# Designing a nanobody against a Flavobacterium TonB C-terminal domain-containing protein

Target sequence: MKTKLIPFLLFITLSCANCLAQSKSCDTIYDSKEIKAHYKKGELELNKFVIKQLLPIIGQCKENSSISSLFMYLTIDSKGKIIDVRFTRAKLSETCKAELKKELLTMKGWQPAILNNQPVCSIYLLPIHCLKRQ

Starting nanobody: QVQLQESGGGLVQPGGSLRLSCAASGDISGIILVGWYRQSPGKQRELVATIDEDDSTSHVYSVKGRFTISRENAKNAWYLQMNSLKPEDTGVYYCHAVNEYLQESWGQGTQVTVSS

Modelled complex:
Amino acid sequence: MKTKLIPFLLFITLSCANCLAQSKSCDTIYDSKEIKAHYKKGELELNKFVIKQLLPIIGQCKENSSISSLFMYLTIDSKGKIIDVRFTRAKLSETCKAELKKELLTMKGWQPAILNNQPVCSIYLLPIHCLKRQ
Amino acid sequence: QVQLQESGGGLVQPGGSLRLSCAASGDISGIILVGWYRQSPGKQRELVATIDEDDSTSHVYSVKGRFTISRENAKNAWYLQMNSLKPEDTGVYYCHAVNEYLQESWGQGTQVTVSS
Repeated sequence: MKTKLIPFLLFITLSCANCLAQSKSCDTIYDSKEIKAHYKKGELELNKFVIKQLLPIIGQCKENSSISSLFMYLTIDSKGKIIDVRFTRAKLSETCKAELKKELLTMKGWQPAILNNQPVCSIYLLPIHCLKRQ
Repeated sequence: QVQLQESGGGLVQPGGSLRLSCAASGDISGIILVGWYRQSPGKQRELVATIDEDDSTSHVYSVKGRFTISRENAKNAWYLQMNSLKPEDTGVYYCHAVNEYLQESWGQGTQVTVSS
């Protein structure tokens, strides 16, 4: 019966180690003048993602019909993964923010900022302009 | 266009405190994000903290619990309260603002020196 406890403790330890590694993925966030973080497929494909995947969410859960713009602050780590999203300018419910964040955190195809030929963490500012609802 | 001017830097002993100020002039109504950055000699400019127009803040791990970014009630100045200063905090501190058109403005910087 001791064998079951040992494998269980090892899995718990590995899970904790993985959590610690993820918590340190962006110890430093840089302002890179060389290469900024960007969507690999280009701005057109990024705009298509916004229109098809994000605007429907915003339209279903916005607090007021007068929202004309929303700014998202994407923290993009050195591996090109979005690890955090912040919102300003539009008053969104916490449920709406969580749904948008969930969609953004699953994105693939981001390239990190480059500084001194090394990928670094940075903030990407993504404006979303919505048609004003009368 | 926004003009930024930092002040409040200086020489301080380890464990001491400083309060940096960033005064803005020009079209400040369009600012959506303000940040403090620092640059140590021979290193790249790195983020320290941000505050958005909703007063939501973020601080990098190395300064959490020691530094606090804040905004003046009139929305024309921002502060960085720096406590428990370490020699590693030595550098030039820059105020950074981004407007709704994603135009960036930088101050000229203020020197912070933490010497043993």

The site centres on the target's strand residues Phe71, Tyr73, Arg86, Thr88, Leu125 and Pro127, with loop residue Arg89. The nanobody's three binding loops (CDR1, CDR2 and CDR3) meet this surface, while its framework lies against the target loop around Asp31.

Numbering is sequential along each chain, not an antibody scheme, and residues are the binder's unless marked as the target's. Each step modifies the template, the best design so far. All structures and outcomes here come from computation, not experiment.

## Step 1

Problem: How would you characterise the impact on the bound state of aspartate in place of Glu53 and alanine in place of Ser58?

Solution: It is predicted to be stabilised, and this becomes the template. In CDR2, Asp53 keeps the salt bridge to target Arg89 and adds a hydrogen bond to target Thr88, so the shorter acid may fit better. Ala58, like serine, only grazes target Arg86. Neither replacement is tested alone.

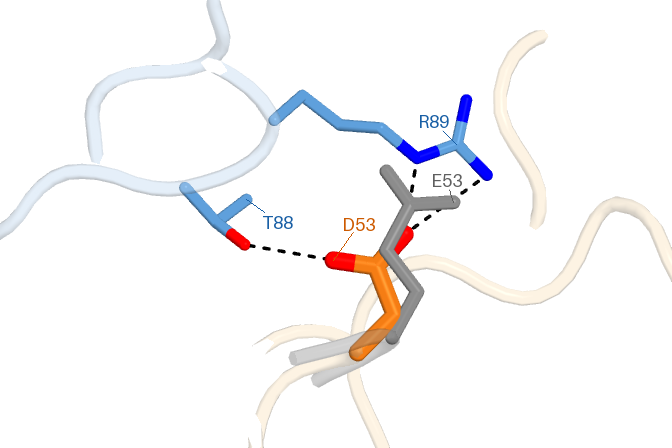
Aspartate in place of Glu53 near target Thr88 and Arg89, with the old side chain gray, the new orange and target residues blue. Each close-up shows one of several predicted models, with close polar atoms joined by dashes; the text counts only contacts that most of the models share.

## Step 2

Problem: How would serine in place of Gly30 and methionine in place of Leu102 affect predicted binding?

Solution: Positively, most likely, and both are carried forward. The template's Leu102, in CDR3, rests on target Leu125 and Pro127; flexible methionine also reaches target Phe71, plausibly covering this hydrophobic patch better. Ser30 makes little contact, though its CDR1 neighbours Ile31 and Ile32 gain backbone hydrogen bonds to target Arg89 and Thr88, respectively.

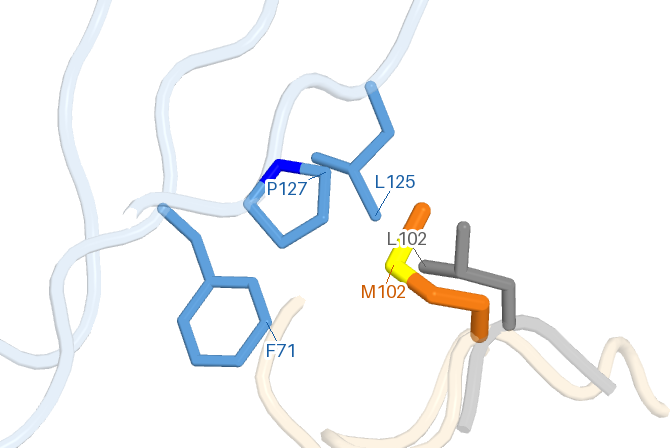
Methionine in place of Leu102, with target Phe71, Leu125 and Pro127.

## Step 3

Problem: Would a variant with tyrosine in place of Ile31 and glutamate in place of Thr57 be expected to beat the template at binding?

Solution: Probably not; it would fall short. Tyr31 loses the backbone bond to target Arg89, and Glu57 in CDR2 finds no lasting partner. The binder shifts and Ile32 leaves target Thr88, suggesting that CDR1 is unseated.

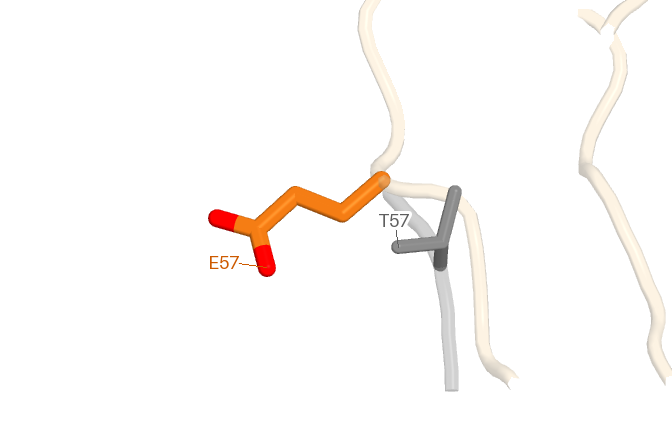
Glutamate in place of Thr57, with no target residue near enough to draw.

## Step 4

Problem: Suppose leucine were put in place of Ile31 and valine in place of Ala58. What would happen to binding?

Solution: It is predicted to weaken greatly. Leu31 keeps its backbone bond, and Val58 makes fuller contact with target Arg86. Yet Ile32 trades target Thr88 for target Tyr73, so these modest changes of shape may disturb how the loops sit.

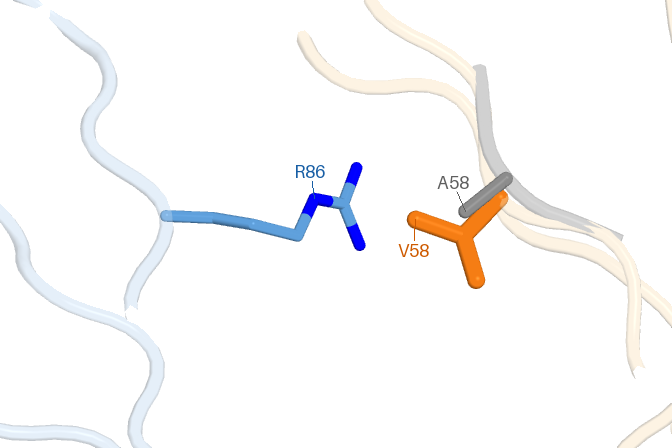
Valine in place of Ala58, with target Arg86.

## Step 5

Problem: Would arginine in place of Ser29 and leucine in place of Val34 make the binder better?

Solution: Probably not; it looks unchanged, and the template stays. Both lie in CDR1. Position 29 bonds to target Arg89 through its backbone, which arginine can also do, and neither residue at 34 holds a contact.

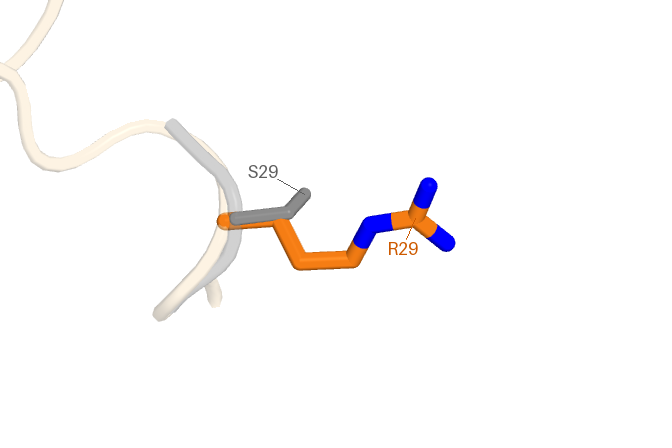
Arginine in place of Ser29, with no target residue within drawing range.

## Step 6

Problem: What do alanine in place of Asp52 and isoleucine in place of Met102 do to affinity?

Solution: They are predicted to lower it sharply. In CDR2, Ala52 only brushes target Thr88, which aspartate lay against. Ile102 keeps methionine's three partners, but Val98 loses target Leu125. Branched isoleucine may fit the patch less well, though the contacts do not settle the cause.

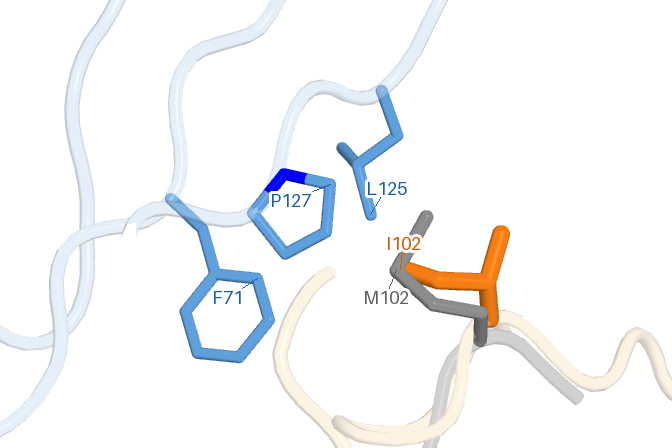
Isoleucine in place of Met102, with target Phe71, Leu125 and Pro127.

## Step 7

Problem: How would you characterise the bound state with alanine in place of Ser30 and glycine in place of Leu33?

Solution: It is predicted to be essentially unaltered, so the template stays. Position 30 remains peripheral. Glycine gives up most of Leu33's contact with target Tyr73, but Val98 now meets that ring, perhaps compensating.

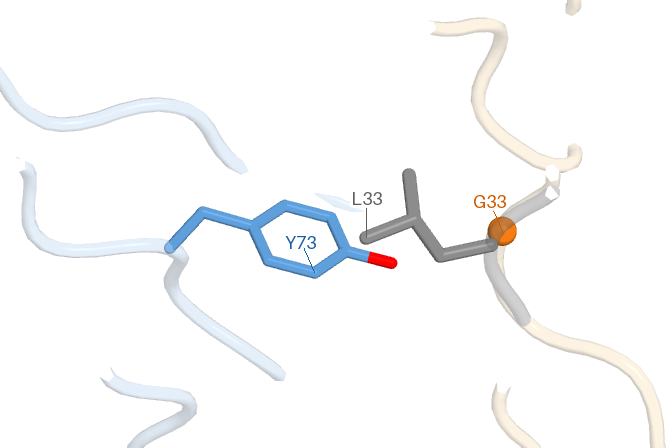
Glycine in place of Leu33, with target Tyr73.

## Step 8

Problem: How would you describe the impact on predicted binding of alanine in place of Asp52 and aspartate in place of Ser56?

Solution: Positive, most likely, and this is the new template. Where serine hardly reached target Arg86, Asp56 in CDR2 forms a salt bridge, a plausible source of the gain. Ala52 keeps contact with target Thr88. Its acceptance here casts suspicion on Ile102 in step 6.

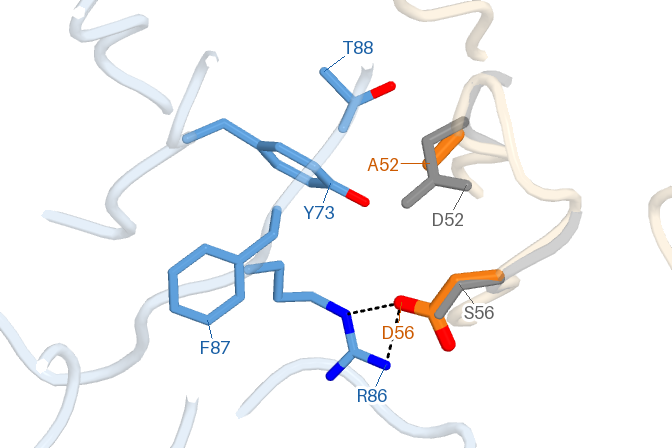
Alanine in place of Asp52 and aspartate in place of Ser56, with the old binder overlaid on the new pose, near target Tyr73, Arg86, Phe87 and Thr88.

## Step 9

Problem: Would a variant with tyrosine in place of both Asp53 and Thr57 be predicted to bind better than the template?

Solution: Probably not; it would fall far short. Tyr53 forfeits the salt bridge to target Arg89 and the backbone bond to target Thr88, while Tyr57 merely skims target Lys97. The binder moves, perhaps because bulky neutral rings cannot substitute for the lost charge pair.

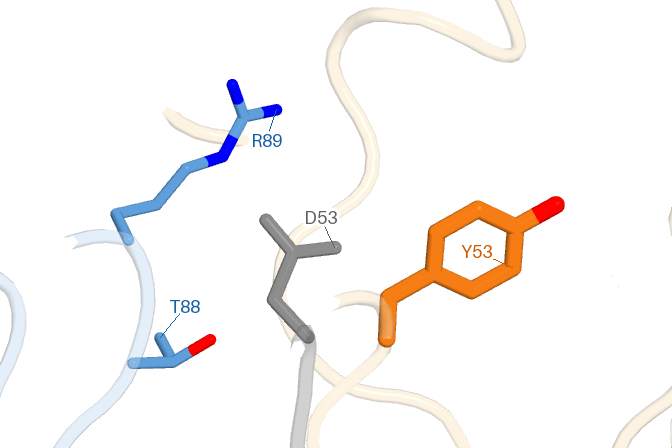
Tyrosine in place of Asp53, with target Thr88 and Arg89.

## Step 10

Problem: Suppose phenylalanine were put in place of Ile32 and isoleucine in place of Thr57. How would binding respond?

Solution: It is expected to weaken. Phe32 still lies against target Phe71, Thr88 and Arg89 but loses the backbone bond to target Thr88, possibly because the ring displaces the main chain. Ile57, like threonine, hardly engages the target.

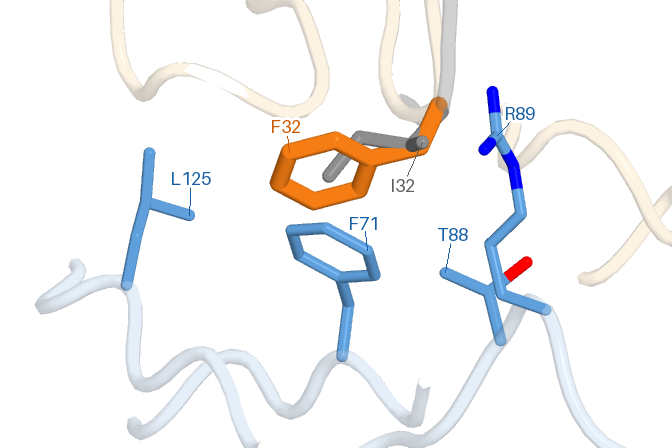
Phenylalanine in place of Ile32, with target Phe71, Thr88, Arg89 and Leu125.

## Step 11

Problem: Would arginine in place of Ala58 and threonine in place of Asn99 improve the binder?

Solution: Probably not; it looks much worse. Alanine sits against target Leu20 and Arg86. Arg58 gains a salt bridge to target Asp84 but brings positive charge beside target Arg86, and Ile32 loses target Thr88. Repulsion and crowding may outweigh the new bridge. Position 99 in CDR3 has no stable contact either way.

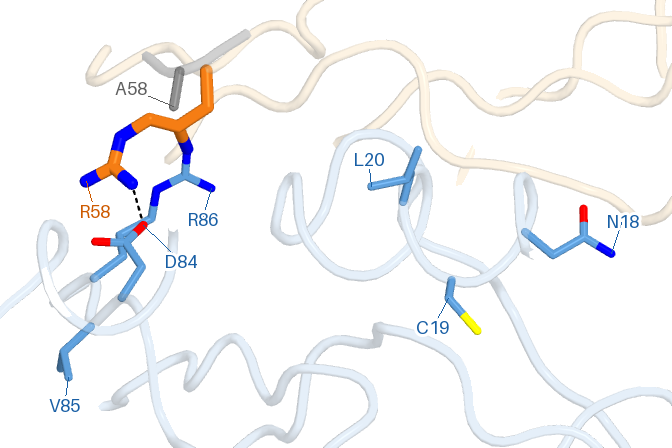
Arginine in place of Ala58, with target Asn18, Cys19, Leu20, Asp84, Val85 and Arg86.

## Step 12

Problem: What do lysine in place of Ile32 and serine in place of Asp56 do to affinity?

Solution: They are predicted to lower it greatly. No reliable bound arrangement emerges, so the new contacts are unknown. Presumably lysine's charge is unwelcome between target Phe71 and Arg89, and serine cannot keep the salt bridge to target Arg86.

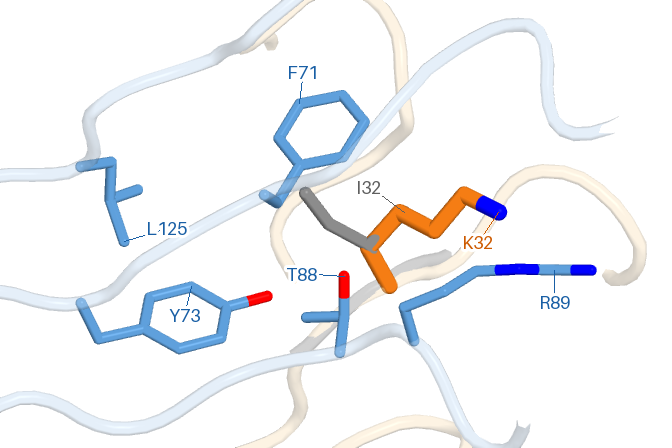
Lysine in place of Ile32, with target Phe71, Tyr73, Thr88, Arg89 and Leu125.

## Step 13

Problem: How do leucine in place of Val98 and tryptophan in place of Glu100 affect the bound state?

Solution: It is predicted to be strongly destabilised. In CDR3, Leu98 retains target Leu125, and Trp100 touches target Phe71 and Arg89 but cannot form glutamate's salt bridge. Ser29 and Ile31 also lose their backbone bonds to target Arg89, suggesting that Glu100 helps position that arginine.

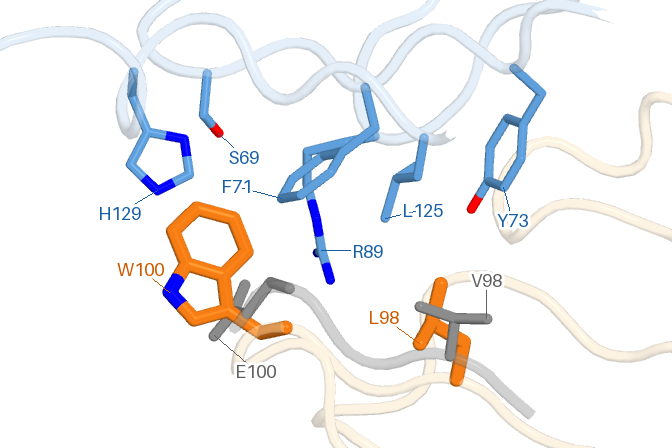
Tryptophan in place of Glu100 and leucine in place of Val98, with target Ser69, Phe71, Tyr73, Arg89, Leu125 and His129.

## Step 14

Problem: What is the predicted impact on binding of glutamine in place of Ile32 and tryptophan in place of Ala58?

Solution: Strongly negative, most likely. Polar Gln32 keeps target Phe71 and hydrogen-bonds to target Thr88, but no longer nestles against it or target Arg89. Trp58 reaches target Ile29, and its bulk may drive the accompanying shift, in which CDR1 loses its backbone bonds to target Arg89.

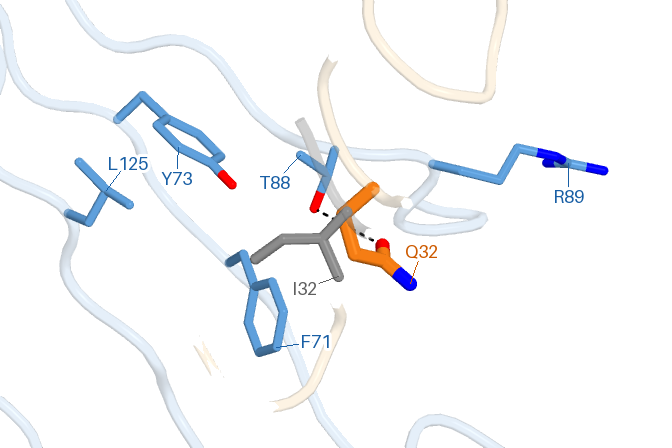
Glutamine in place of Ile32, with target Phe71, Tyr73, Thr88, Arg89 and Leu125.

## Step 15

Problem: Would a variant with glutamine in place of Ile31 and glycine in place of Thr57 be expected to outbind the template?

Solution: Probably not; it would fall short. Gln31 loses the backbone bond to target Arg89, and Gly57 remains marginal. Ile32 and Ala58 also loosen from target Thr88 and Arg86, so the original residues may help shape their loops.

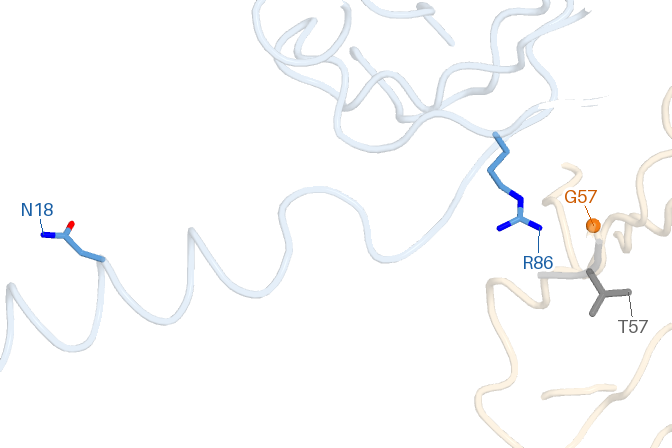
Glycine in place of Thr57, with target Asn18 and Arg86.

## Step 16

Problem: Suppose tryptophan were put in place of Ile31 and leucine in place of Thr57. What would happen to binding?

Solution: It is predicted to weaken greatly. Trp31 loses the backbone bond to target Arg89, and Leu57 holds no contact. As in step 3, the binder shifts and Ile32 leaves target Thr88, although either replacement could be responsible.

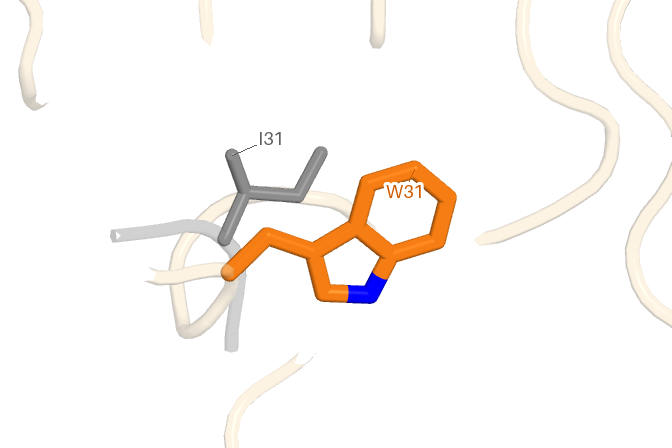
Tryptophan in place of Ile31, with no target residue close enough to show.

## The final design

The best design is the template from step 8, carrying Ser30, Ala52, Asp53, Asp56, Ala58 and Met102. It is predicted to bind far better than the starting nanobody, with a confidently modelled interface.

Final sequence: QVQLQESGGGLVQPGGSLRLSCAASGDISSIILVGWYRQSPGKQRELVATIADDDDTAHVYSVKGRFTISRENAKNAWYLQMNSLKPEDTGVYYCHAVNEYMQESWGQGTQVTVSS

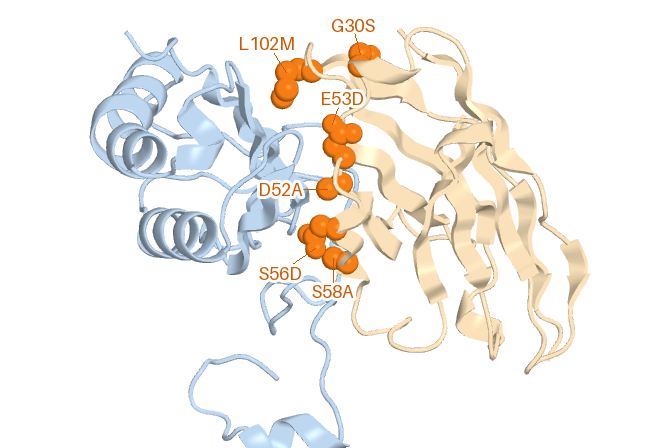
The whole final complex, with the target pale blue, the binder pale orange and side chains differing from the start as orange spheres.

## What this target wants

The predictions favor acids facing the target's arginines: Asp53 and Glu100 at target Arg89, and Asp56 at target Arg86. They favor hydrophobic cover from Ile32, Val98 and Met102 across target Phe71, Leu125 and Pro127, with CDR1's backbone bonded to target Thr88 and Arg89. The framework, never varied, holds target Ile29 through Leu47 and target Asp31 through Arg45.

Alanine suits positions 52 and 58, while 29, 30, 33 and 34 tolerate the changes tried. The predictions discourage larger residues at 58, aromatics in place of the acids at 53 and 100, and replacing Ile31, Ile32, Thr57 or Met102. Because every replacement came paired with another, these preferences for single positions remain inferences.